Mutational analysis of a nanobody designed against a polyhydroxyalkanoic acid system protein

The target is a polyhydroxyalkanoic acid system protein from Gemmatimonadota: MLIQEVVTDLEPREVVRRAKEFFTTNLSNQAAFVEEEGEGHVKFEIEAGEVLIGTSVRDGRTVVRASTSRLHGELSRFMMTIAPAAEEVRQSLPGPGTSGAG

The starting design is a nanobody (VHH) of 120 residues: QWQLVESGGGLVQAGGSLRLSCTASGFNVRRLVMGWYRQTAGNEREWVALIFRRGNTNYADSVKGRFTISRDNAKNTVYLQMNSLKPEDTAVYYCTAFDFLPPEGVQEYWGQGTPVTVSS

Co-folded model of the target and the binder:
């Protein structure tokens, strides 16, 4: 999946906190550093690539969209850790109807 | 205000090549994840290619080895070089930008599209 998406009950800030824990601590042997972060997004620098995670709020729930140039499996595993039992990680569809921005 | 303008689409024979261009205004292409998606005659939308802020690229398996995404920051323009075109590549191609910045969280932008027809 080029852009992954999941709906979560976590607040955007908690998504960011968990992403930082997942990518920068002990979940892989990759050297991942926080390049930029905010209340609802985080960007990691990795060897020869990046991981980008952003959030939006729609209908009281958090929609997480993420992409990586290299760590696709690791990103999918992270996304599954924040998905409630009724939700699945899916490919984010491009174009109209994929975001609330407009 | 932002704008993405695609160009370079047209009719081409199978095995041929086209180069699509996407010029941005209102934001810098170097600051965002830029990409292309396409919508086929069956109305399926699919990602084609992404170029990340540091220049790394990802491609859908269906185009890998045939298509190349690139970026010219001085011209604020993203390109899609399409080689060895096949009839199944027939679609409307859209340039897109993906902004991972607060306060909006994640914002997606797209252009008007440029049609590509590949005949056998």
């Amino acid at each position: 999946m080029l852009i992954q998406e999941v709906v979560t009950d976590l607040e955007p800030r908690e998504v960011v906190r968990r992403a930082k824990e997942f990518f920068t601590t002990n979940l892989s042997n990759q050297a991942a550093f926080v390049e930029e972060e905010g209340e609802g997004h985080v960007k990691f620098e990795i060897e020869a690539g990046e991981v980008l995670i952003g959030t939006s709020v729609r209908d009281g729930r958090t929609v997480v969209r993420a992409s990586t140039s290299r760590l696709h499996g690791e990103l999918s595993r992270f996304m599954m850790t924040i998905a409630p039992a009724a939700e699945e990680v899916r490919q984010s569809l491009p174009g109209p109807g994929t975001s609330g921005a407009g | 205000q932002w704008q993405l303008v695609e160009s370079g689409g047209g009719l081409v024979q199978a095995g041929g090549s086209l180069r699509l261009s996407c010029t941005a205004s209102g934001f810098n292409v170097r600051r965002l994840v830029m990409g292309w998606y396409r919508q086929t005659a069956g109305n399926e939308r699919e990602w084609v290619a992404l170029i990340f802020r540091r220049g790394n690229t990802n491609y859908a398996d269906s185009v890998k080895g045939r298509f190349t995404i690139s970026r010219d920051n001085a011209k604020n323009t993203v390109y899609l070089q399409m080689n060895s075109l096949k009839p199944e590549d027939t679609a409307v191609y859209y340039c897109t930008a993906f902004d991972f910045l607060p306060p909006e969280g994640v914002q997606e932008y797209w252009g008007q599209g440029t049609p590509v027809t590949v005949s056998s």

Residues are numbered sequentially along each chain, not by an antibody scheme. The site centres on target strands that present Ile3 and Leu52 among polar residues such as Glu50, Thr55, Arg65 and Ser67. The binder covers these strands mainly with its CDR2 and CDR3 loops, while its framework meets the target loop around Pro94.

All structures, and all gains, losses and unchanged outcomes, are computed estimates rather than measurements. Each trial modifies the best design so far, called the reference, and is compared with it.

1. Q107D is predicted to be beneficial. In CDR3, Gln107 only grazes target Gly102, and Asp107 only grazes target Arg65. Elsewhere, binder Asp99 gains a salt bridge and a backbone hydrogen bond to target Lys43, and binder Phe100 meets Arg65, although binder Arg54 loses its salt bridge to target Glu35. The benefit may therefore be indirect. The variant becomes the reference.

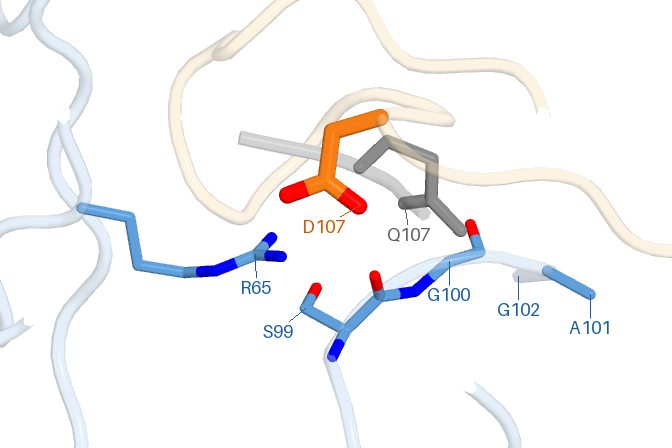
Q107D near target Arg65 and Gly102, with the old side chain in gray, the new one in orange and target residues in blue. Dashes in these pictures mark polar contacts in a single prediction; the text goes by what most predictions agree on, which may be fewer bonds.

2. F100K is predicted to weaken binding severely. Phe100 in CDR3 lies against target Leu52, Ile53, Gly54, Arg65 and Ala66, whereas the lysine variant cannot be placed reliably on the target. A flexible, positive side chain is probably a poor substitute for a ring on this largely nonpolar patch, particularly beside an arginine. Phe100 stays.

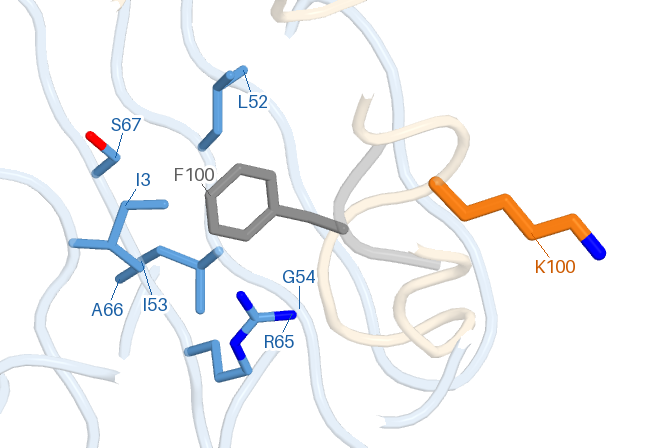
F100K, with the variant laid onto the earlier design's pose, near target Leu52, Arg65 and Ala66.

3. Together, F98D, V106Y and D107Q in CDR3 are predicted to strengthen binding. Val106 has no stable contact in the reference, while Tyr106 rests on target Arg65 and forms a backbone-to-backbone hydrogen bond with target Thr55. Asp98 gives up most of the packing of Phe98 on target Ile3, and the restored Gln107 makes no lasting contact. Binder Leu101 gains contacts with target Glu36 and His41, and binder Arg53 switches from target Glu35 and Glu50 to Glu36. This trial alone cannot apportion the credit, and all three mutations are carried forward.

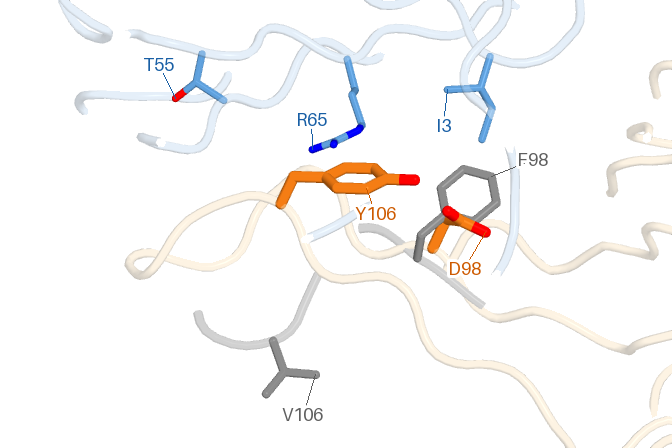
V106Y and F98D, with the old binder laid onto the new pose, near target Ile3, Thr55 and Arg65.

4. L50V is predicted to be strongly deleterious. Leu50 in CDR2 reaches target Leu2 and Ile3, but the shorter valine holds neither. The binder framework also loosens, with Trp47 losing target Ile3 and Gln91, and Tyr37 losing target Gly95. The length of leucine appears to complete a hydrophobic cluster, and Leu50 is retained.

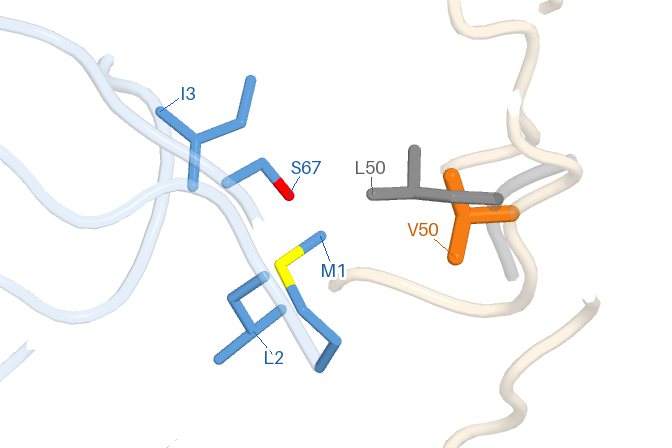
L50V beside target Met1, Leu2, Ile3 and Ser67.

5. For D98Y, the prediction is much weaker binding. Tyr98 packs against target Ile3, which Asp98 only brushes, and binder Val33 gains target Leu52. However, hydrogen bonds are lost from binder Arg54 to the target Ile46 backbone and from binder Glu108 to target Thr98. Accommodating the ring may disturb other parts of the interface, so added contact need not mean a better fit. The reference keeps Asp98.

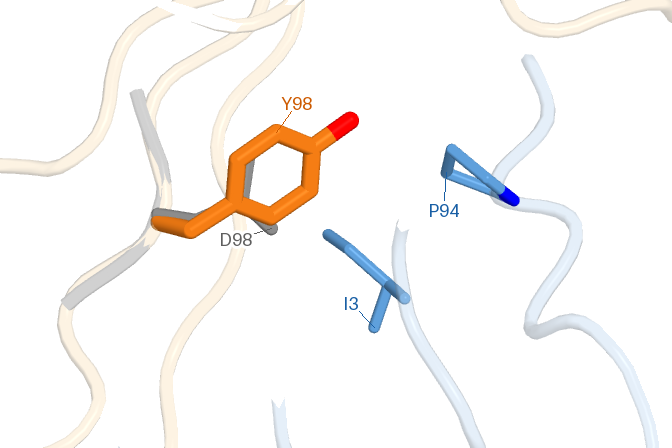
D98Y beside target Ile3 and Pro94.

6. Y106V is predicted to weaken binding. Valine still touches target Arg65 but lacks the backbone hydrogen bond to target Thr55, and binder Arg54 and Leu101 also lose contacts. New salt bridges from binder Arg53 and Asp98 do not compensate. This reversion isolates one mutation of trial 3 and supports a contribution from Tyr106, whose ring may steady the loop against the target strand. Tyrosine is kept.

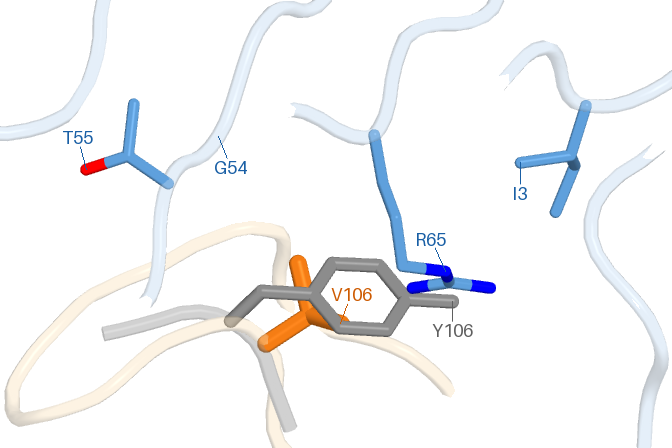
Y106V near target Gly54, Thr55 and Arg65.

7. N56G is predicted to be neutral. Asn56 in CDR2 leans on target Ser69, which glycine scarcely reaches. Contacts from binder Leu101 to target Leu52 and from binder Glu108 to target Thr98 also lapse. The asparagine side chain seems to contribute little in this background, and the reference is unchanged.

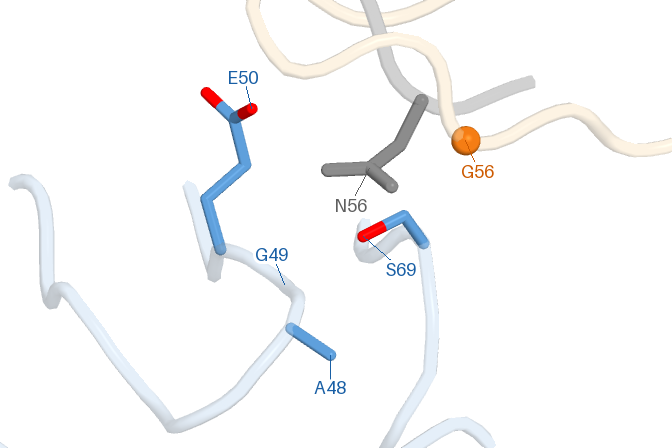
N56G near target Ala48, Glu50 and Ser69.

8. The combination of T57N, D98M and Y106F leaves predicted binding about the same. Asn57 in CDR2 loses the marginal contact of threonine with target Ser69, and Met98 packs more fully on target Ile3 than aspartate does. Phe106 preserves the contacts with target Thr55 and Arg65 and adds a backbone hydrogen bond to target Ser56. The hydroxyl of Tyr106 may thus be dispensable, although opposing effects could cancel here. None of the mutations is adopted.

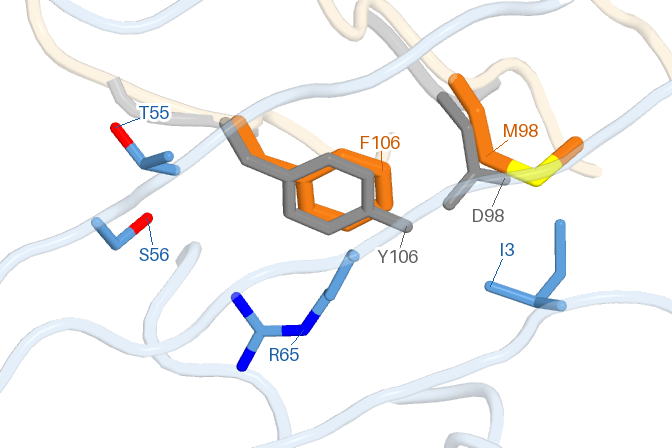
Y106F and D98M near target Ile3, Thr55, Ser56 and Arg65.

9. F52Y is predicted to strengthen binding. The CDR2 ring keeps its packing on target Glu50, Leu52, Ser67, Thr68 and Ser69, and tyrosine adds hydrogen bonds to Ser67 and the Thr68 backbone. Nearby, binder Asn56 bonds to Glu50 and binder Asn58 meets target Leu2, while binder Arg54 releases Glu50. The hydroxyl probably helps by finding polar partners without sacrificing the fit of the ring. Tyr52 enters the reference.

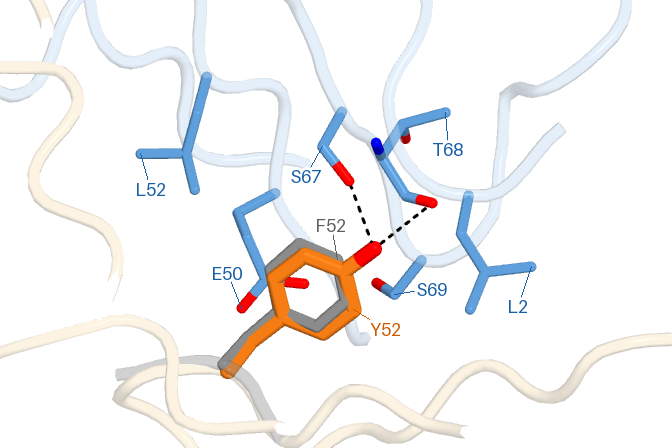
F52Y among target Glu50, Leu52, Ser67, Thr68 and Ser69.

10. R53K, N56F and F100Y are jointly predicted to be strongly deleterious. In CDR2, Lys53 replaces a salt bridge to target Glu36 with a backbone hydrogen bond to target Glu50, and Phe56 trades its predecessor's bond to Glu50 for packing on target Ala48 and Gly49. Tyr100 retains only target Leu52 from the broad patch covered by Phe100. A hydroxyl may be unwelcome on that patch, but its effect cannot be separated from the other mutations. The set is discarded.

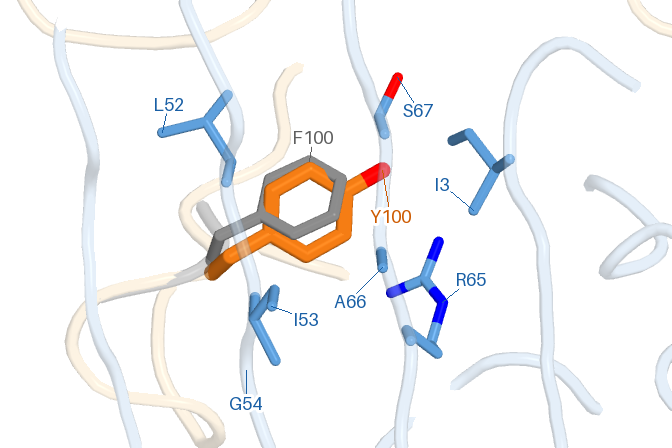
F100Y near target Ile3, Leu52, Arg65 and Ala66.

11. Y109L is predicted to be deleterious. Neither residue at this CDR3 position makes a persistent target contact, so direct contacts do not explain the result. The effect may be relayed to CDR2, where binder Tyr52, Asn56 and Asn58 lose target Leu52, Glu50 and Leu2, respectively, even as binder Arg53 gains salt bridges. Tyr109 remains.

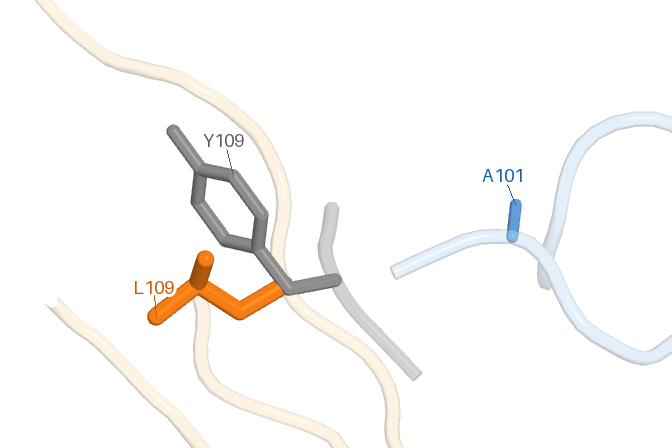
Y109L with target Ala101.

12. With N58D, D98W and L101Q, binding is predicted to weaken greatly. Asp58 loses the contacts of asparagine with target Leu2 and the Thr68 backbone. Trp98, far larger than aspartate, presses on target Ile3 and Pro94, while Gln101 keeps target Glu36 but loses His41, Lys43 and Leu52. The binder shifts, and its Arg45, Trp47 and Tyr52 each lose some packing. No single mutation can be blamed, and none is kept.

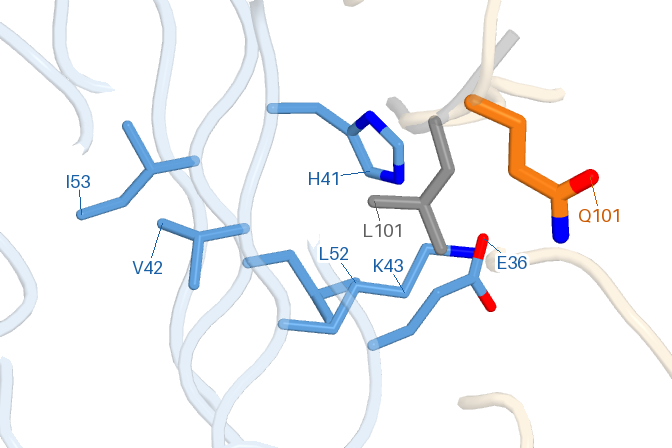
L101Q near target Glu36, His41, Lys43 and Leu52.

13. Y106P is predicted to weaken binding. Proline lies against target Gly54, Thr55 and Arg65, but the backbone hydrogen bond to Thr55 disappears. Proline has neither an amide hydrogen nor an aromatic ring, and, as with valine, the packing that remains seems insufficient. A new salt bridge from binder Asp98 to Arg65 does not offset the change, and Tyr106 stays.

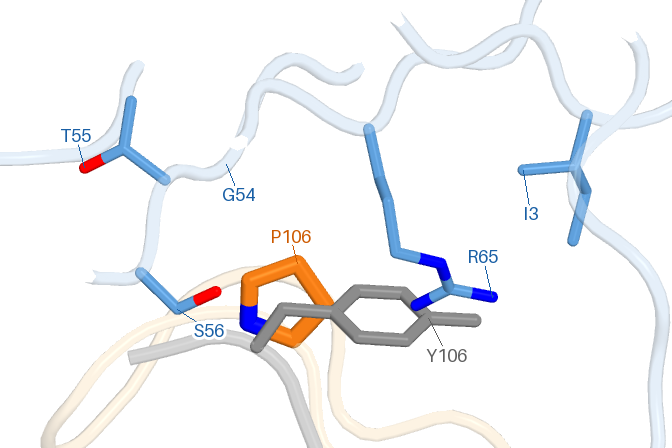
Y106P beside target Gly54, Thr55 and Arg65.

14. R53G is predicted to be beneficial. Arg53 forms a salt bridge with target Glu36 but also sits close to the like charge of target Lys43. Glycine makes no stable contact and removes both interactions. Repulsion, together with the cost of ordering and desolvating a long charged side chain, plausibly outweighs the salt bridge. Gly53 is carried forward.

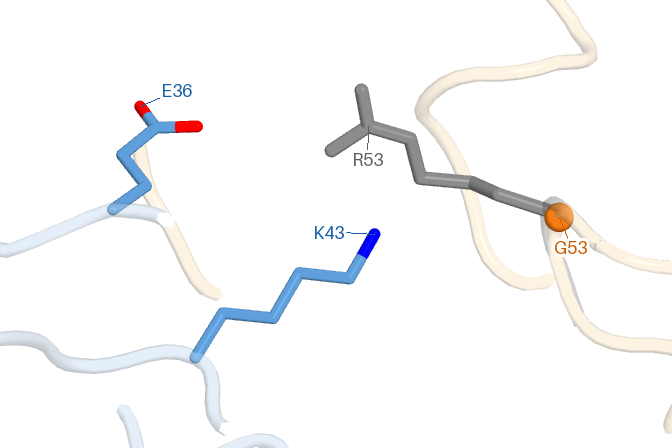
R53G near target Glu36 and Lys43.

15. Combining Y52Q, F100S and Y106N is predicted to be severely deleterious. In the reference, the three rings cover the target strands around Leu52, Arg65 and Ser67. With smaller polar residues in their place, no reliable binding arrangement emerges. Loss of aromatic packing is a likely cause, consistent with trial 2, though the individual shares are unresolved. The reference stands.

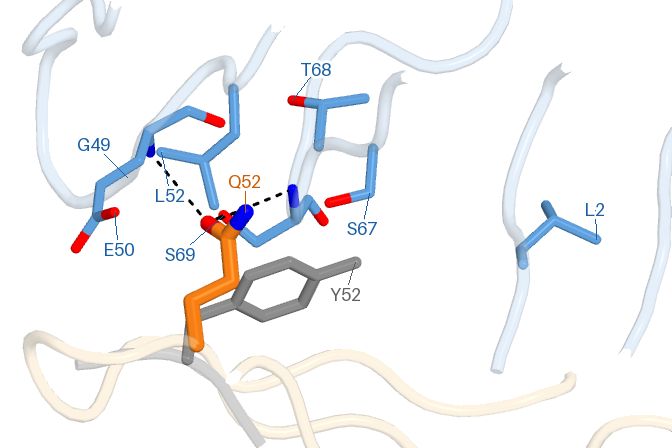
Y52Q with target Glu50, Leu52, Ser67 and Thr68.

16. On its own, L101Q is predicted to be neutral. Leu101 contacts target Glu36, His41, Lys43 and Leu52. Glutamine keeps the packing and backbone hydrogen bond at His41 and adds a hydrogen bond to Glu36, which may balance the packing it loses. This suggests that the decline in trial 12 involves the other mutations or their combination with this one. Leu101 is retained.

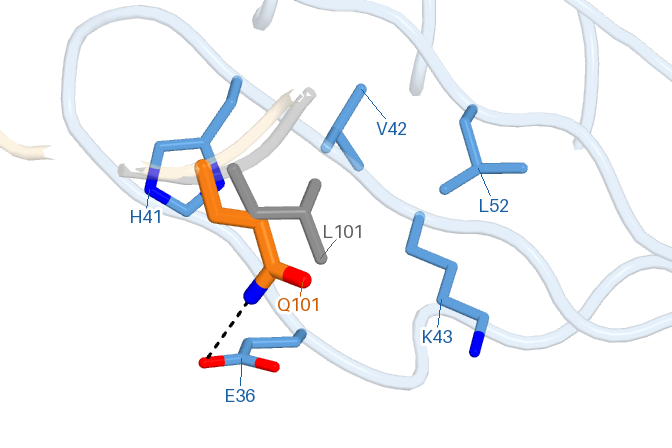
L101Q beside target Glu36, His41, Val42 and Lys43.

17. L101Y has no appreciable effect on predicted binding. Tyrosine contacts the same target residues as leucine and preserves the backbone hydrogen bond to target His41. Binder Phe100 loses part of its packing but gains target Ile53, and binder Trp2 reaches target Ala101 and Gly102. The position may be tolerant because its backbone bond is available to varied side chains. The mutation is not adopted.

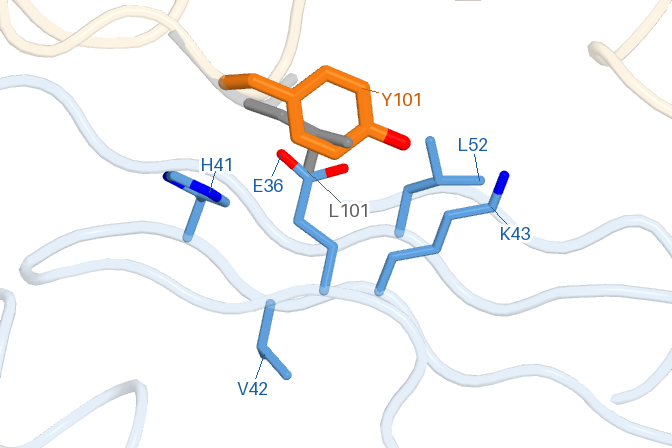
L101Y beside target Glu36, His41, Lys43 and Leu52.

18. Y52T, D98Q and E108D together are predicted to weaken binding greatly. Thr52 holds only target Glu50 out of the surface covered by tyrosine, while Gln98 makes fuller contact with target Ile3. In CDR3, Asp108 pairs with target Arg65 in place of the hydrogen bonds of glutamate to target Gly95 and Thr98. The binder moves, and its Tyr37 and Arg45 lose their packing on the target's Pro94 loop. Both parts of the site are disturbed, with no one mutation isolated as the cause, and the set is rejected.

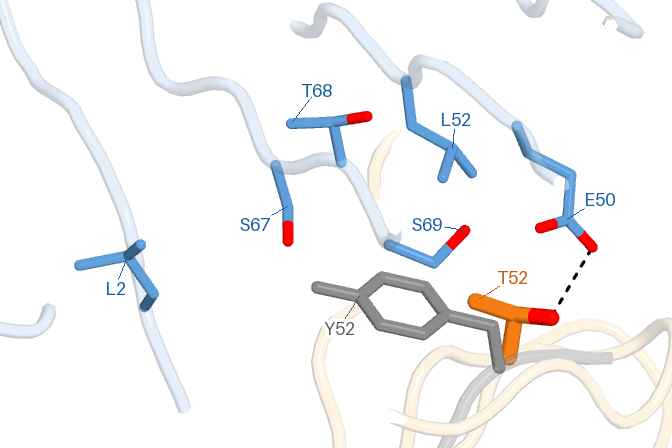
Y52T near target Glu50, Leu52, Ser67 and Ser69.

The best design is the reference established in trial 14. It differs from the start by F52Y, R53G, F98D and V106Y, is predicted to be far better, and has a confidently modelled interface.

Its sequence is: QWQLVESGGGLVQAGGSLRLSCTASGFNVRRLVMGWYRQTAGNEREWVALIYGRGNTNYADSVKGRFTISRDNAKNTVYLQMNSLKPEDTAVYYCTADDFLPPEGYQEYWGQGTPVTVSS

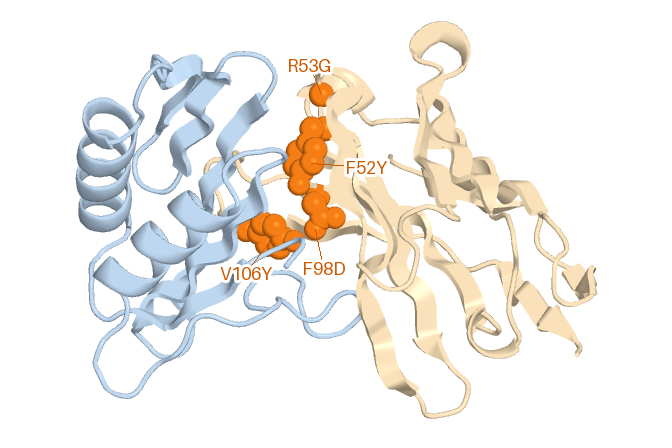
The whole final complex, with the target in pale blue, the binder in pale orange and the side chains that differ from the start as orange spheres.

The predictions favor a binder that lays aromatic side chains across the target strands. Phe100 suits the nonpolar patch around target Leu52 and Ala66, and Tyr52 suits the more polar surface at target Ser67 and Thr68. At binder position 106, tyrosine, or possibly phenylalanine, combines packing on target Arg65 with backbone pairing to Thr55. Binder Leu50 and Trp47 cover target Leu2 and Ile3, while binder Tyr37, Arg45, Glu108 and Trp110 hold the target loop from Pro94 to Thr98. Within the binder, glycine is preferred to arginine at position 53 and aspartate to tyrosine at 98, whereas position 101 accepts leucine, glutamine or tyrosine.

The predictions disfavor lysine at binder position 100, shortening Leu50 to valine, valine or proline at 106, and leucine in place of Tyr109, even though that residue has no steady hold on the target. Extra salt bridges are an unreliable guide on this surface, where the modelled gains more often accompany well-fitted rings, preserved backbone hydrogen bonds and the removal of a nearby like charge.